# Editing a minibinder against a Nocardioides PE domain-containing protein

The target is a PE domain-containing protein from Nocardioides.

Target sequence: MPTFNAPATDADELREAARGLAHATRSLGDLTEIYAVLGSISSALASMSQTLHQLGAVHDNSAQSGGLNPAQNPRLVHHTAYADRAASYQESWELHRAAEMIHQVAACVDRAHQIEATIAYDTGEPPSLAPAHRPSSQPGLSL

Starting binder sequence: SDDEEEYERNARRFERFADRFERIMERYIESGSASAIPDEEKRDIVREGERLLRANLGREEKRGIRAAVSVVRDMLA

Predicted structure:
Amino acid sequence: MPTFNAPATDADELREAARGLAHATRSLGDLTEIYAVLGSISSALASMSQTLHQLGAVHDNSAQSGGLNPAQNPRLVHHTAYADRAASYQESWELHRAAEMIHQVAACVDRAHQIEATIAYDTGEPPSLAPAHRPSSQPGLSL
Amino acid sequence: SDDEEEYERNARRFERFADRFERIMERYIESGSASAIPDEEKRDIVREGERLLRANLGREEKRGIRAAVSVVRDMLA
Repeated sequence: MPTFNAPATDADELREAARGLAHATRSLGDLTEIYAVLGSISSALASMSQTLHQLGAVHDNSAQSGGLNPAQNPRLVHHTAYADRAASYQESWELHRAAEMIHQVAACVDRAHQIEATIAYDTGEPPSLAPAHRPSSQPGLSL
Repeated sequence: SDDEEEYERNARRFERFADRFERIMERYIESGSASAIPDEEKRDIVREGERLLRANLGREEKRGIRAAVSVVRDMLA
């Protein structure tokens, strides 16, 4: 269950859920679950991208707050603090870059999610509240 | 002394380098894109950082310079 206020707990639960999903998708017994799984993955990736940007912003704020006027120093005080500030910027750079990559991955999964909606599976049941449109079978694989 | 003057020159160059890197990071953060910083500016700061790594500066200054150069090199890749 998400806590919404304990990030380390929520991150650990994310890790465990991802491991379980990797196992559960090895042998799909019900292909109609693919649509829901892709939708959930796309949403999770968007949330992870936002998380990485927010963590990067924490380091951006910390690095900028540590930027004191260089002329105040003895040089040792100013120069020693710079290394930690540069490391904060370095981590922020990686986090924002990772967030941008995940955003692109989320877009790819979202496109797959939309394509999945067009695929028809043989259910054997009469349609009742089914949409007017059902995904068609892929051409060329009917053999 | 000559040594004190050299150290002070290196310290001023380091301070200018640190300020330039911070301005680059501020522009990147504001824009969301490494393309907001011209490639010439990125290459210039990398060259200066590498020169400072060979200068008479302290270990902590060089640690910070290496981190900054690593970031800007990644922006060029």

All structures here are computer models, and each effect on binding is predicted by scoring them rather than measured.

## 1. Ala67Ser

Ala67, in the binder's third helix, rests against target Ala86 and Gln90. The calculation favors serine, and this candidate becomes the parent sequence. Ser67 keeps both contacts and adds a hydrogen bond to Gln90. In this background, the benefit may come from gaining a polar partner with very little extra bulk.

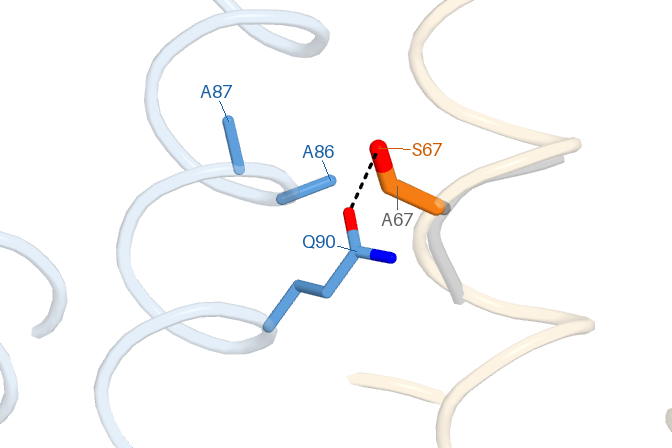
Ala67Ser beside target Ala86, Ala87 and Gln90, with the old side chain in gray, the new one in orange and target residues in blue. Here and below, any dashes link polar atoms that lie close in one sampled model; the description keeps to bonds found in a majority of the models.

## 2. Arg27Glu

This edit reverses the charge of Arg27, a residue in binder helix 1 with no lasting target contact. The candidate is level with the parent sequence by the score and is not kept. Glu27 also finds no partner on the target, which probably explains why its charge matters so little.

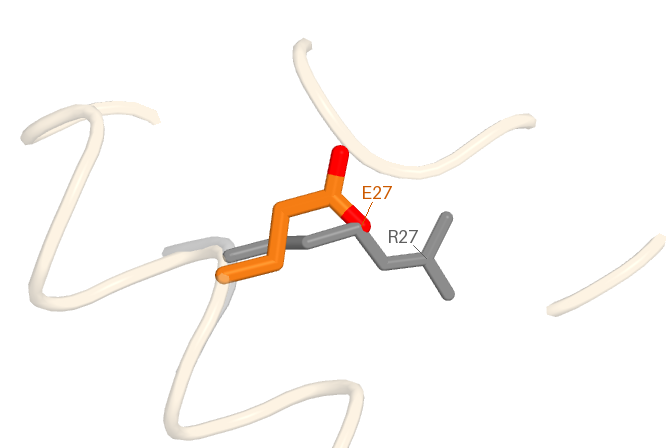
Arg27Glu on the binder, with no target residue near enough to show.

## 3. Val71Arg

Binder Val71, in helix 3, sits against target Gln90 and Trp93. Arginine is strongly disfavored by the calculation, so valine stays. The candidate cannot be placed reliably on the target, leaving its contacts unknown. A long, charged side chain probably fits poorly where a compact hydrophobic one meets the tryptophan ring.

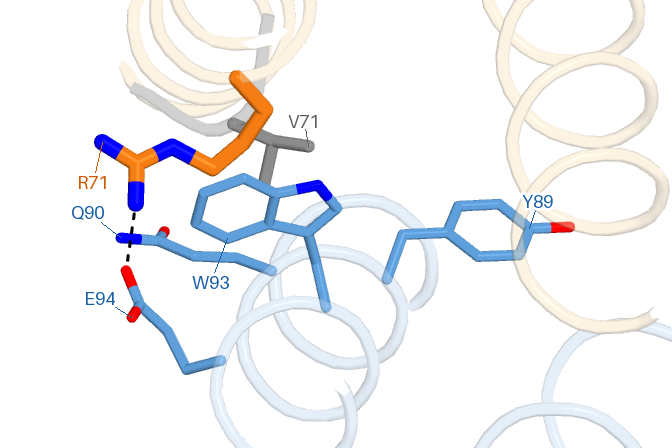
Val71Arg with target Tyr89, Gln90, Trp93 and Glu94.

## 4. Glu61Tyr

Glu61, in binder helix 3, both touches target His79 and hydrogen-bonds to it. The tyrosine candidate is inferior by the score and is dropped. Tyr61 still lies against His79, but without the hydrogen bond. Elsewhere, binder Phe21 gains contact with target Tyr82, while binder Glu22 loses a hydrogen bond to target Tyr89. The added packing apparently does not repay the lost polar interactions.

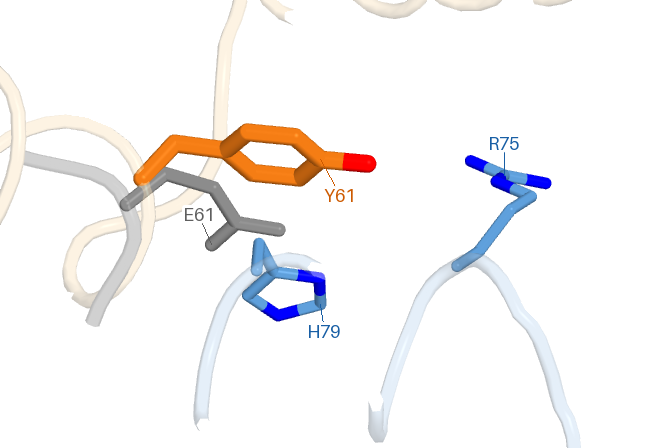
Glu61Tyr with target Arg75 and His79.

## 5. Phe14Thr

The ring of Phe14, in binder helix 1, lies against target His79 and Tyr82. The calculation barely distinguishes the threonine candidate from the parent sequence, which stays as it is. Thr14 has no stable target contact. Binder Glu61 also lets go of His79 and binder Glu22 loses its hydrogen bond to target Tyr89, while binder Phe21 picks up Tyr82. The contacts do not explain why these losses cost so little.

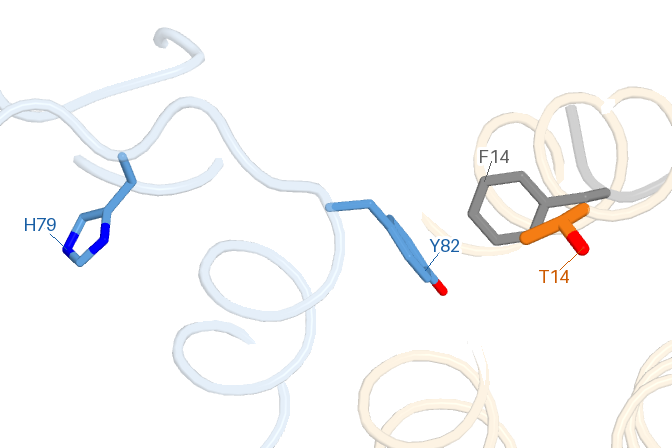
Phe14Thr beside target His79 and Tyr82.

## 6. Glu61Leu

Leucine replaces binder Glu61, the hydrogen-bonding partner of target His79. The calculation disfavors the edit, and glutamate is retained. Leu61 touches the histidine, but its side chain cannot form a hydrogen bond. Since tyrosine and leucine both preserve contact and both fall short, the carboxylate's bond is probably what this position contributes.

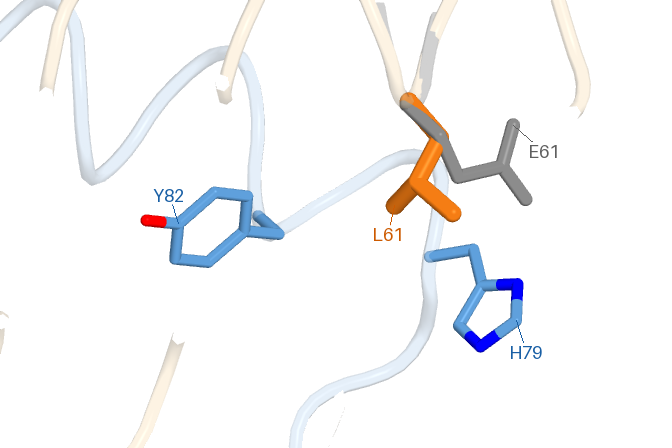
Glu61Leu with target His79 and Tyr82.

## 7. Val72Pro

Val72 lies in binder helix 3 and makes no persistent contact with the target. By the score, the proline candidate is superior, so Pro72 joins Ser67 in the parent sequence. Proline does not engage the target either, and the contacts leave the gain unexplained. Proline often bends or disrupts a helix and might shift the neighboring interface residues, but that is conjecture.

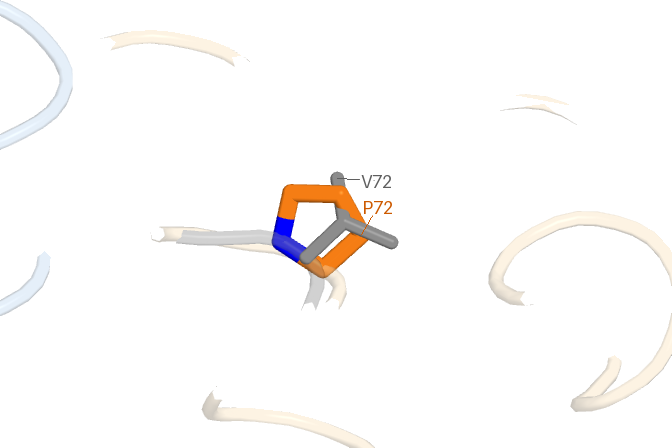
Val72Pro on the binder, with no target residue close enough to draw.

## 8. Ala11Leu

Ala11, in binder helix 1, only grazes target His79. Leucine leaves the score essentially unchanged and is not carried forward. Despite its size, Leu11 makes the same marginal contact, so the added carbons seem to find little to cover. Binder Glu60 also loses contact with target Thr80, and binder Asp74 loses a hydrogen bond to target Trp93.

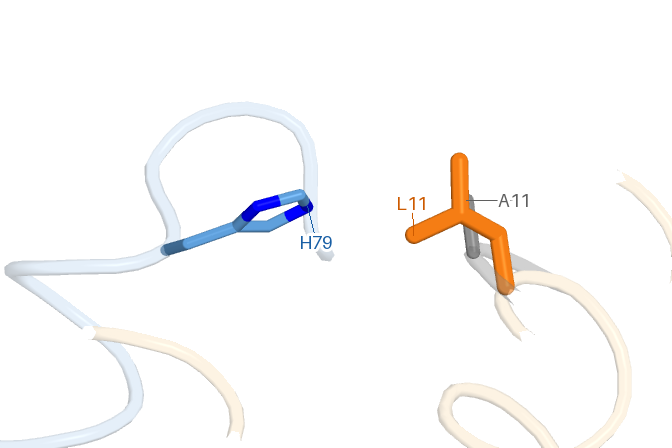
Ala11Leu near target His79.

## 9. Ala18Met

Binder Ala18 presents its methyl group from helix 1 to target Tyr82. Methionine is favored by the calculation and enters the parent sequence alongside Ser67 and Pro72.

Met18 still meets Tyr82, and new contacts appear earlier in the helix. Binder Glu8 forms a salt bridge with target Arg75, binder Ala11 settles against that arginine, and binder Glu15 hydrogen-bonds to target His79. The contact between binder Glu60 and target Thr80 is lost. Methionine's flexible, sulfur-containing side chain suits aromatic rings, and here it may help seat more of helix 1 on the target.

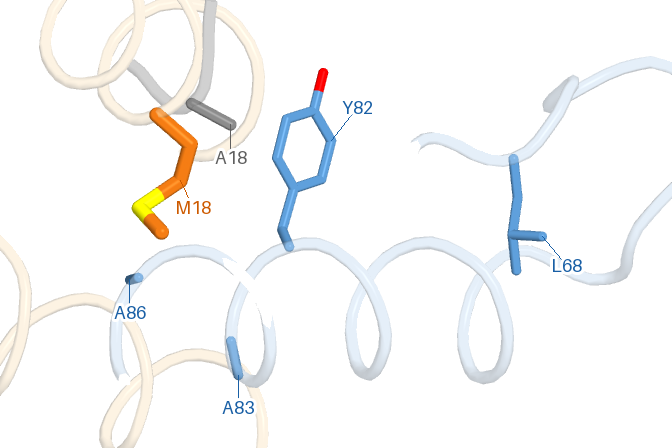
Ala18Met among target Leu68, Tyr82, Ala83 and Ala86.

## 10. Ser67Val

Binder Ser67 touches target Ala86 and Gln90 and hydrogen-bonds to the latter. Valine is far inferior by the score, and serine remains. Modelling yields no dependable bound arrangement for this candidate. A likely cause is that the branched side chain needs more room than this close approach between helices allows.

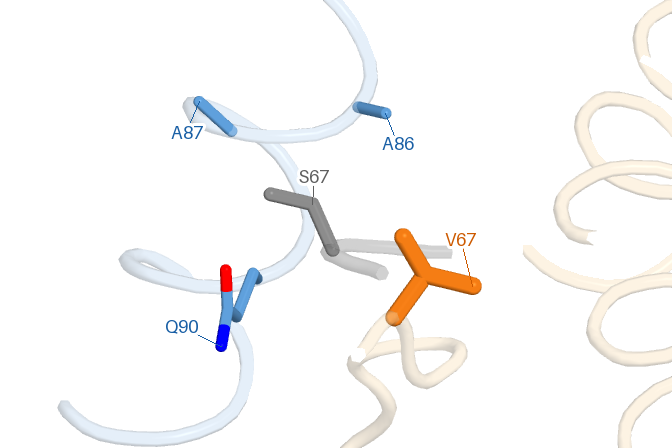
Ser67Val laid onto the earlier design's pose, with target Ala86, Ala87 and Gln90.

## 11. Ser67Ala

This edit restores the binder's starting residue, removing the hydroxyl that bonds to target Gln90. The calculation has no real preference between the two, so the parent sequence keeps Ser67. Ala67 touches target Ala86 but no longer Gln90. The hydrogen bond that accompanied the gain in candidate 1 thus looks dispensable once Met18 and Pro72 are present. Taken with the valine result, this suggests that small size is the main requirement.

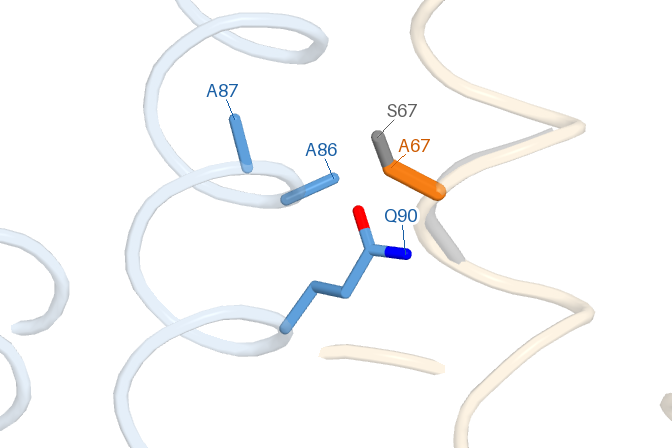
Ser67Ala with target Ala86, Ala87 and Gln90.

## 12. Val71Asn

Asparagine takes the place of binder Val71, which contacts target Gln90 and Trp93. The calculation heavily disfavors this candidate, and it is discarded. No trustworthy placement on the target emerges. Asparagine is close to valine in size, so the trouble may be its polar amide in a spot suited to nonpolar packing.

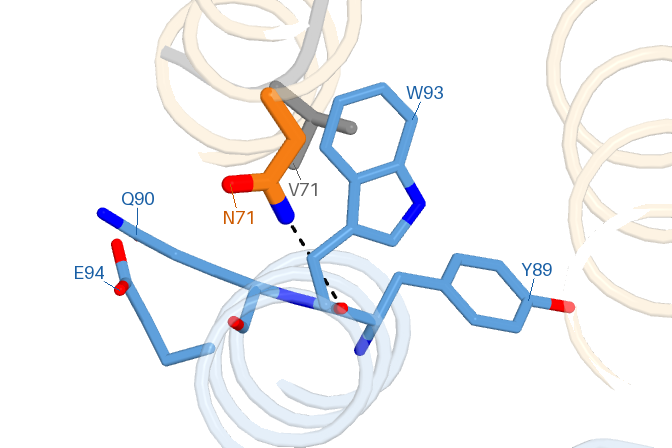
Val71Asn beside target Tyr89, Gln90, Trp93 and Glu94.

## 13. Phe14Lys

Here a flexible, positively charged side chain replaces binder Phe14, the aromatic neighbor of target His79 and Tyr82. The result is much inferior by the score, so phenylalanine stays. Lys14 merely brushes Tyr82. Binder Glu8 and Ala11 lose their hold on target Arg75, and binder Glu15 loses its hydrogen bond to His79. Removing the ring plausibly unseats this end of helix 1, and a positive charge in the region of Arg75 may add to the cost.

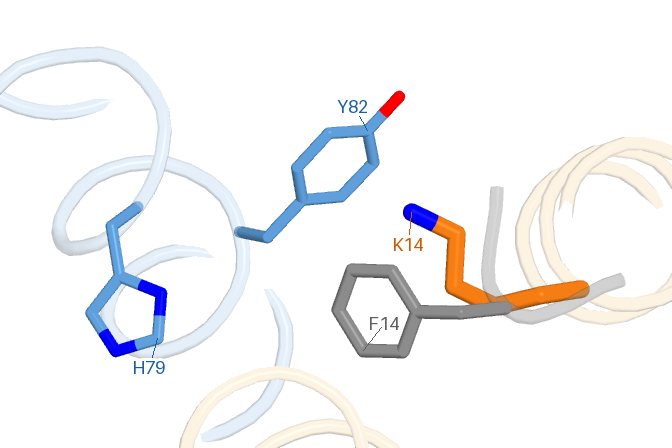
Phe14Lys with target His79 and Tyr82.

## 14. Ser70Asp

Ser70, in binder helix 3, hydrogen-bonds to target Gln90. Aspartate roughly ties with serine by the score and is not adopted. Asp70 makes only glancing contact with Gln90, and the hydrogen bond between binder Asp74 and target Trp93 disappears. Neither bond appears essential to the predicted binding.

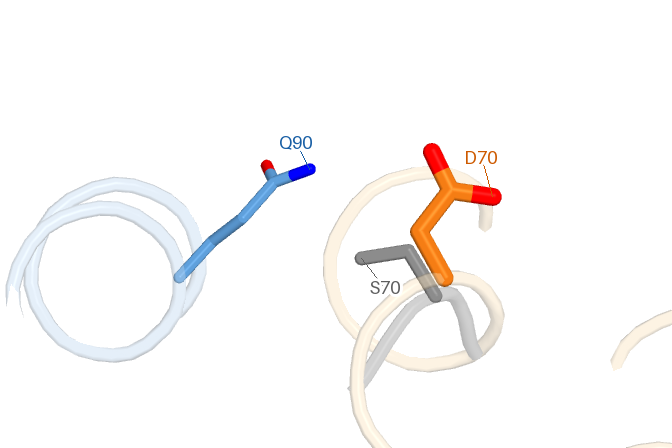
Ser70Asp next to target Gln90.

## 15. Glu8Asp

Glu8, early in binder helix 1, forms a salt bridge with target Arg75. The calculation is indifferent to the shorter acid, and the parent sequence retains glutamate. Asp8 makes the same salt bridge, suggesting that the flexible arginine can accommodate either length.

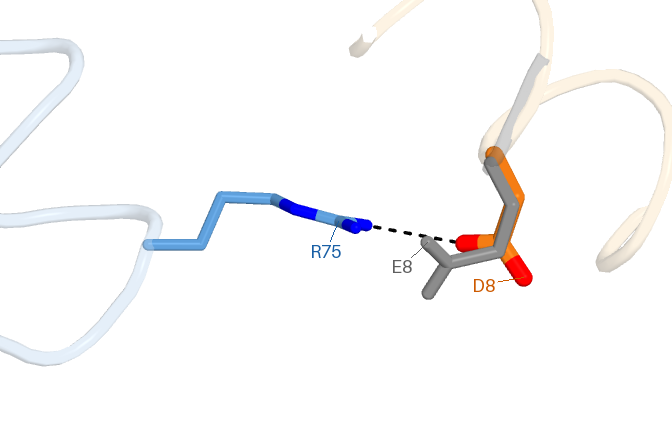
Glu8Asp next to target Arg75.

## 16. Met18Gly

Glycine removes the whole side chain of binder Met18, which rests on target Tyr82. This candidate is disfavored by a wide margin, and Met18 is kept. Gly18 scarcely reaches Tyr82. Binder Ala11 parts from target Arg75, and binder Glu15 loses both its packing and its hydrogen bond with target His79. This supports the idea that Met18 helps position its neighbors, although glycine's tendency to destabilize helices could also contribute.

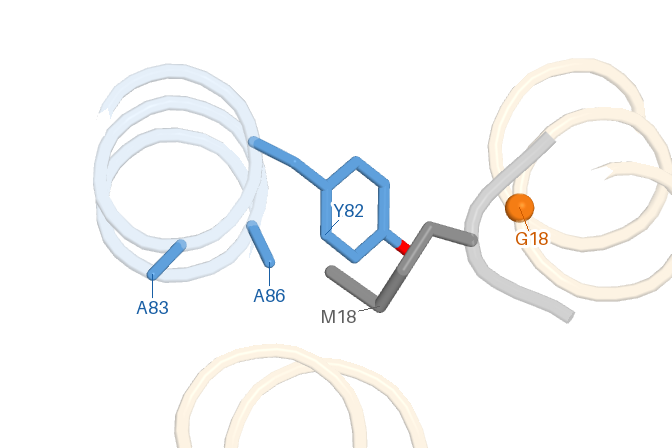
Met18Gly with target Tyr82, Ala83 and Ala86.

## 17. Phe14Ala

Binder Phe14, in contact with target His79 and Tyr82, is trimmed to alanine. The candidate comes out inferior by the score and is set aside. Ala14 keeps only Tyr82. As with lysine, binder Glu8 and Ala11 lose target Arg75, and binder Glu15 loses its hydrogen bond to His79. New contacts form between binder Glu61 and Tyr82 and between binder Asp74 and target Arg97.

Threonine is tolerated here in candidate 5, but that comparison predates Met18 and the helix 1 contacts that come with it. The ring may matter more once it has those contacts to support.

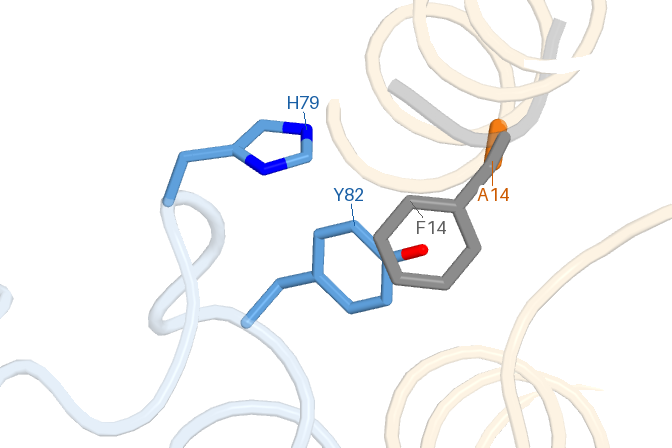
Phe14Ala beside target His79 and Tyr82.

## 18. Ala68Met

Ala68, in binder helix 3, lightly touches target Ala86. The calculation sharply disfavors methionine, so alanine remains. The modelled complex is too uncertain to assign contacts. The faint contact made by alanine need not mean there is spare room, and a long side chain here may push the helices apart.

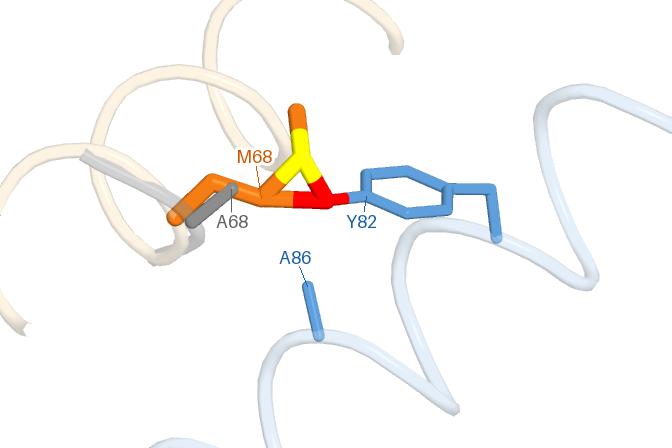
Ala68Met with target Tyr82 and Ala86.

## 19. Val71Leu

Binder Val71, nestled against target Gln90 and Trp93, becomes a hydrophobic residue one carbon larger. By the score this candidate is far inferior, and the parent sequence stands. Leu71 keeps both contacts and adds target Tyr89. However, binder Glu22 loses contact with Tyr89, and Ala34 in a binder loop loses Trp93. The extra reach may displace other parts of the binder, so a gain in local contact can come at the expense of overall fit.

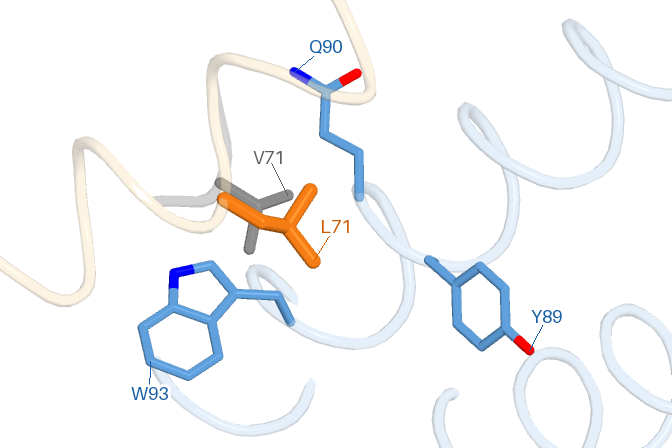
Val71Leu among target Tyr89, Gln90 and Trp93.

## The resulting design

The best design is Ala18Met + Ala67Ser + Val72Pro. It is far superior to the starting binder by the score, and its interface is predicted with confidence.

Final binder sequence: SDDEEEYERNARRFERFMDRFERIMERYIESGSASAIPDEEKRDIVREGERLLRANLGREEKRGIRSAVSVPRDMLA

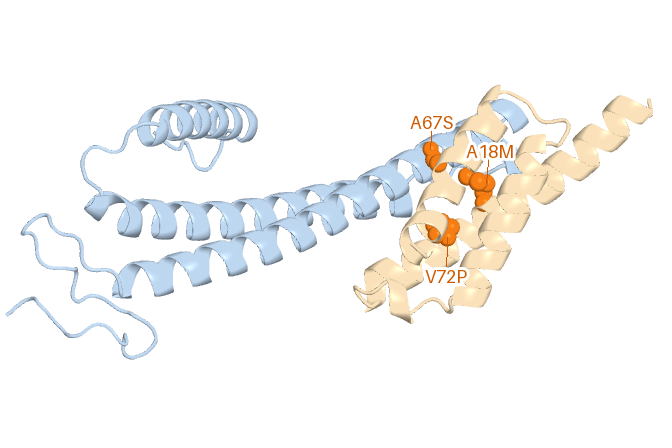
The final complex, with the target in pale blue, the binder in pale orange and the side chains that differ from the start as orange spheres.

## What this target wants from a binder

The predictions favor nonpolar coverage of the target's helical stretch of rings: His79, Tyr82, Tyr89 and Trp93. Binder Phe14 and Met18 cover one end, Phe21, Met25 and Ile29 meet target Tyr89, and binder Tyr28, Val71 and Met75 meet target Trp93. Of these binder positions, only 14, 18 and 71 are tested by edits. Position 18 does best with methionine, and with it in place, position 14 prefers phenylalanine to alanine or lysine. Position 71 appears to need both the compact shape and the nonpolar character of valine.

Among the binder's polar residues, the calculation favors Glu61 as a hydrogen-bond partner for target His79, and accepts either acid at position 8 opposite target Arg75. Near target Ala86, it favors small binder side chains: serine or alanine at 67, and alanine at 68. Binder Pro72 is also favored, for reasons the contacts do not reveal.

The predictions argue against adding bulk at binder positions 67 and 68, putting a larger or polar residue at 71, trading Glu61 for a residue that only packs, and stripping away the side chains at 14 and 18 that appear to seat helix 1.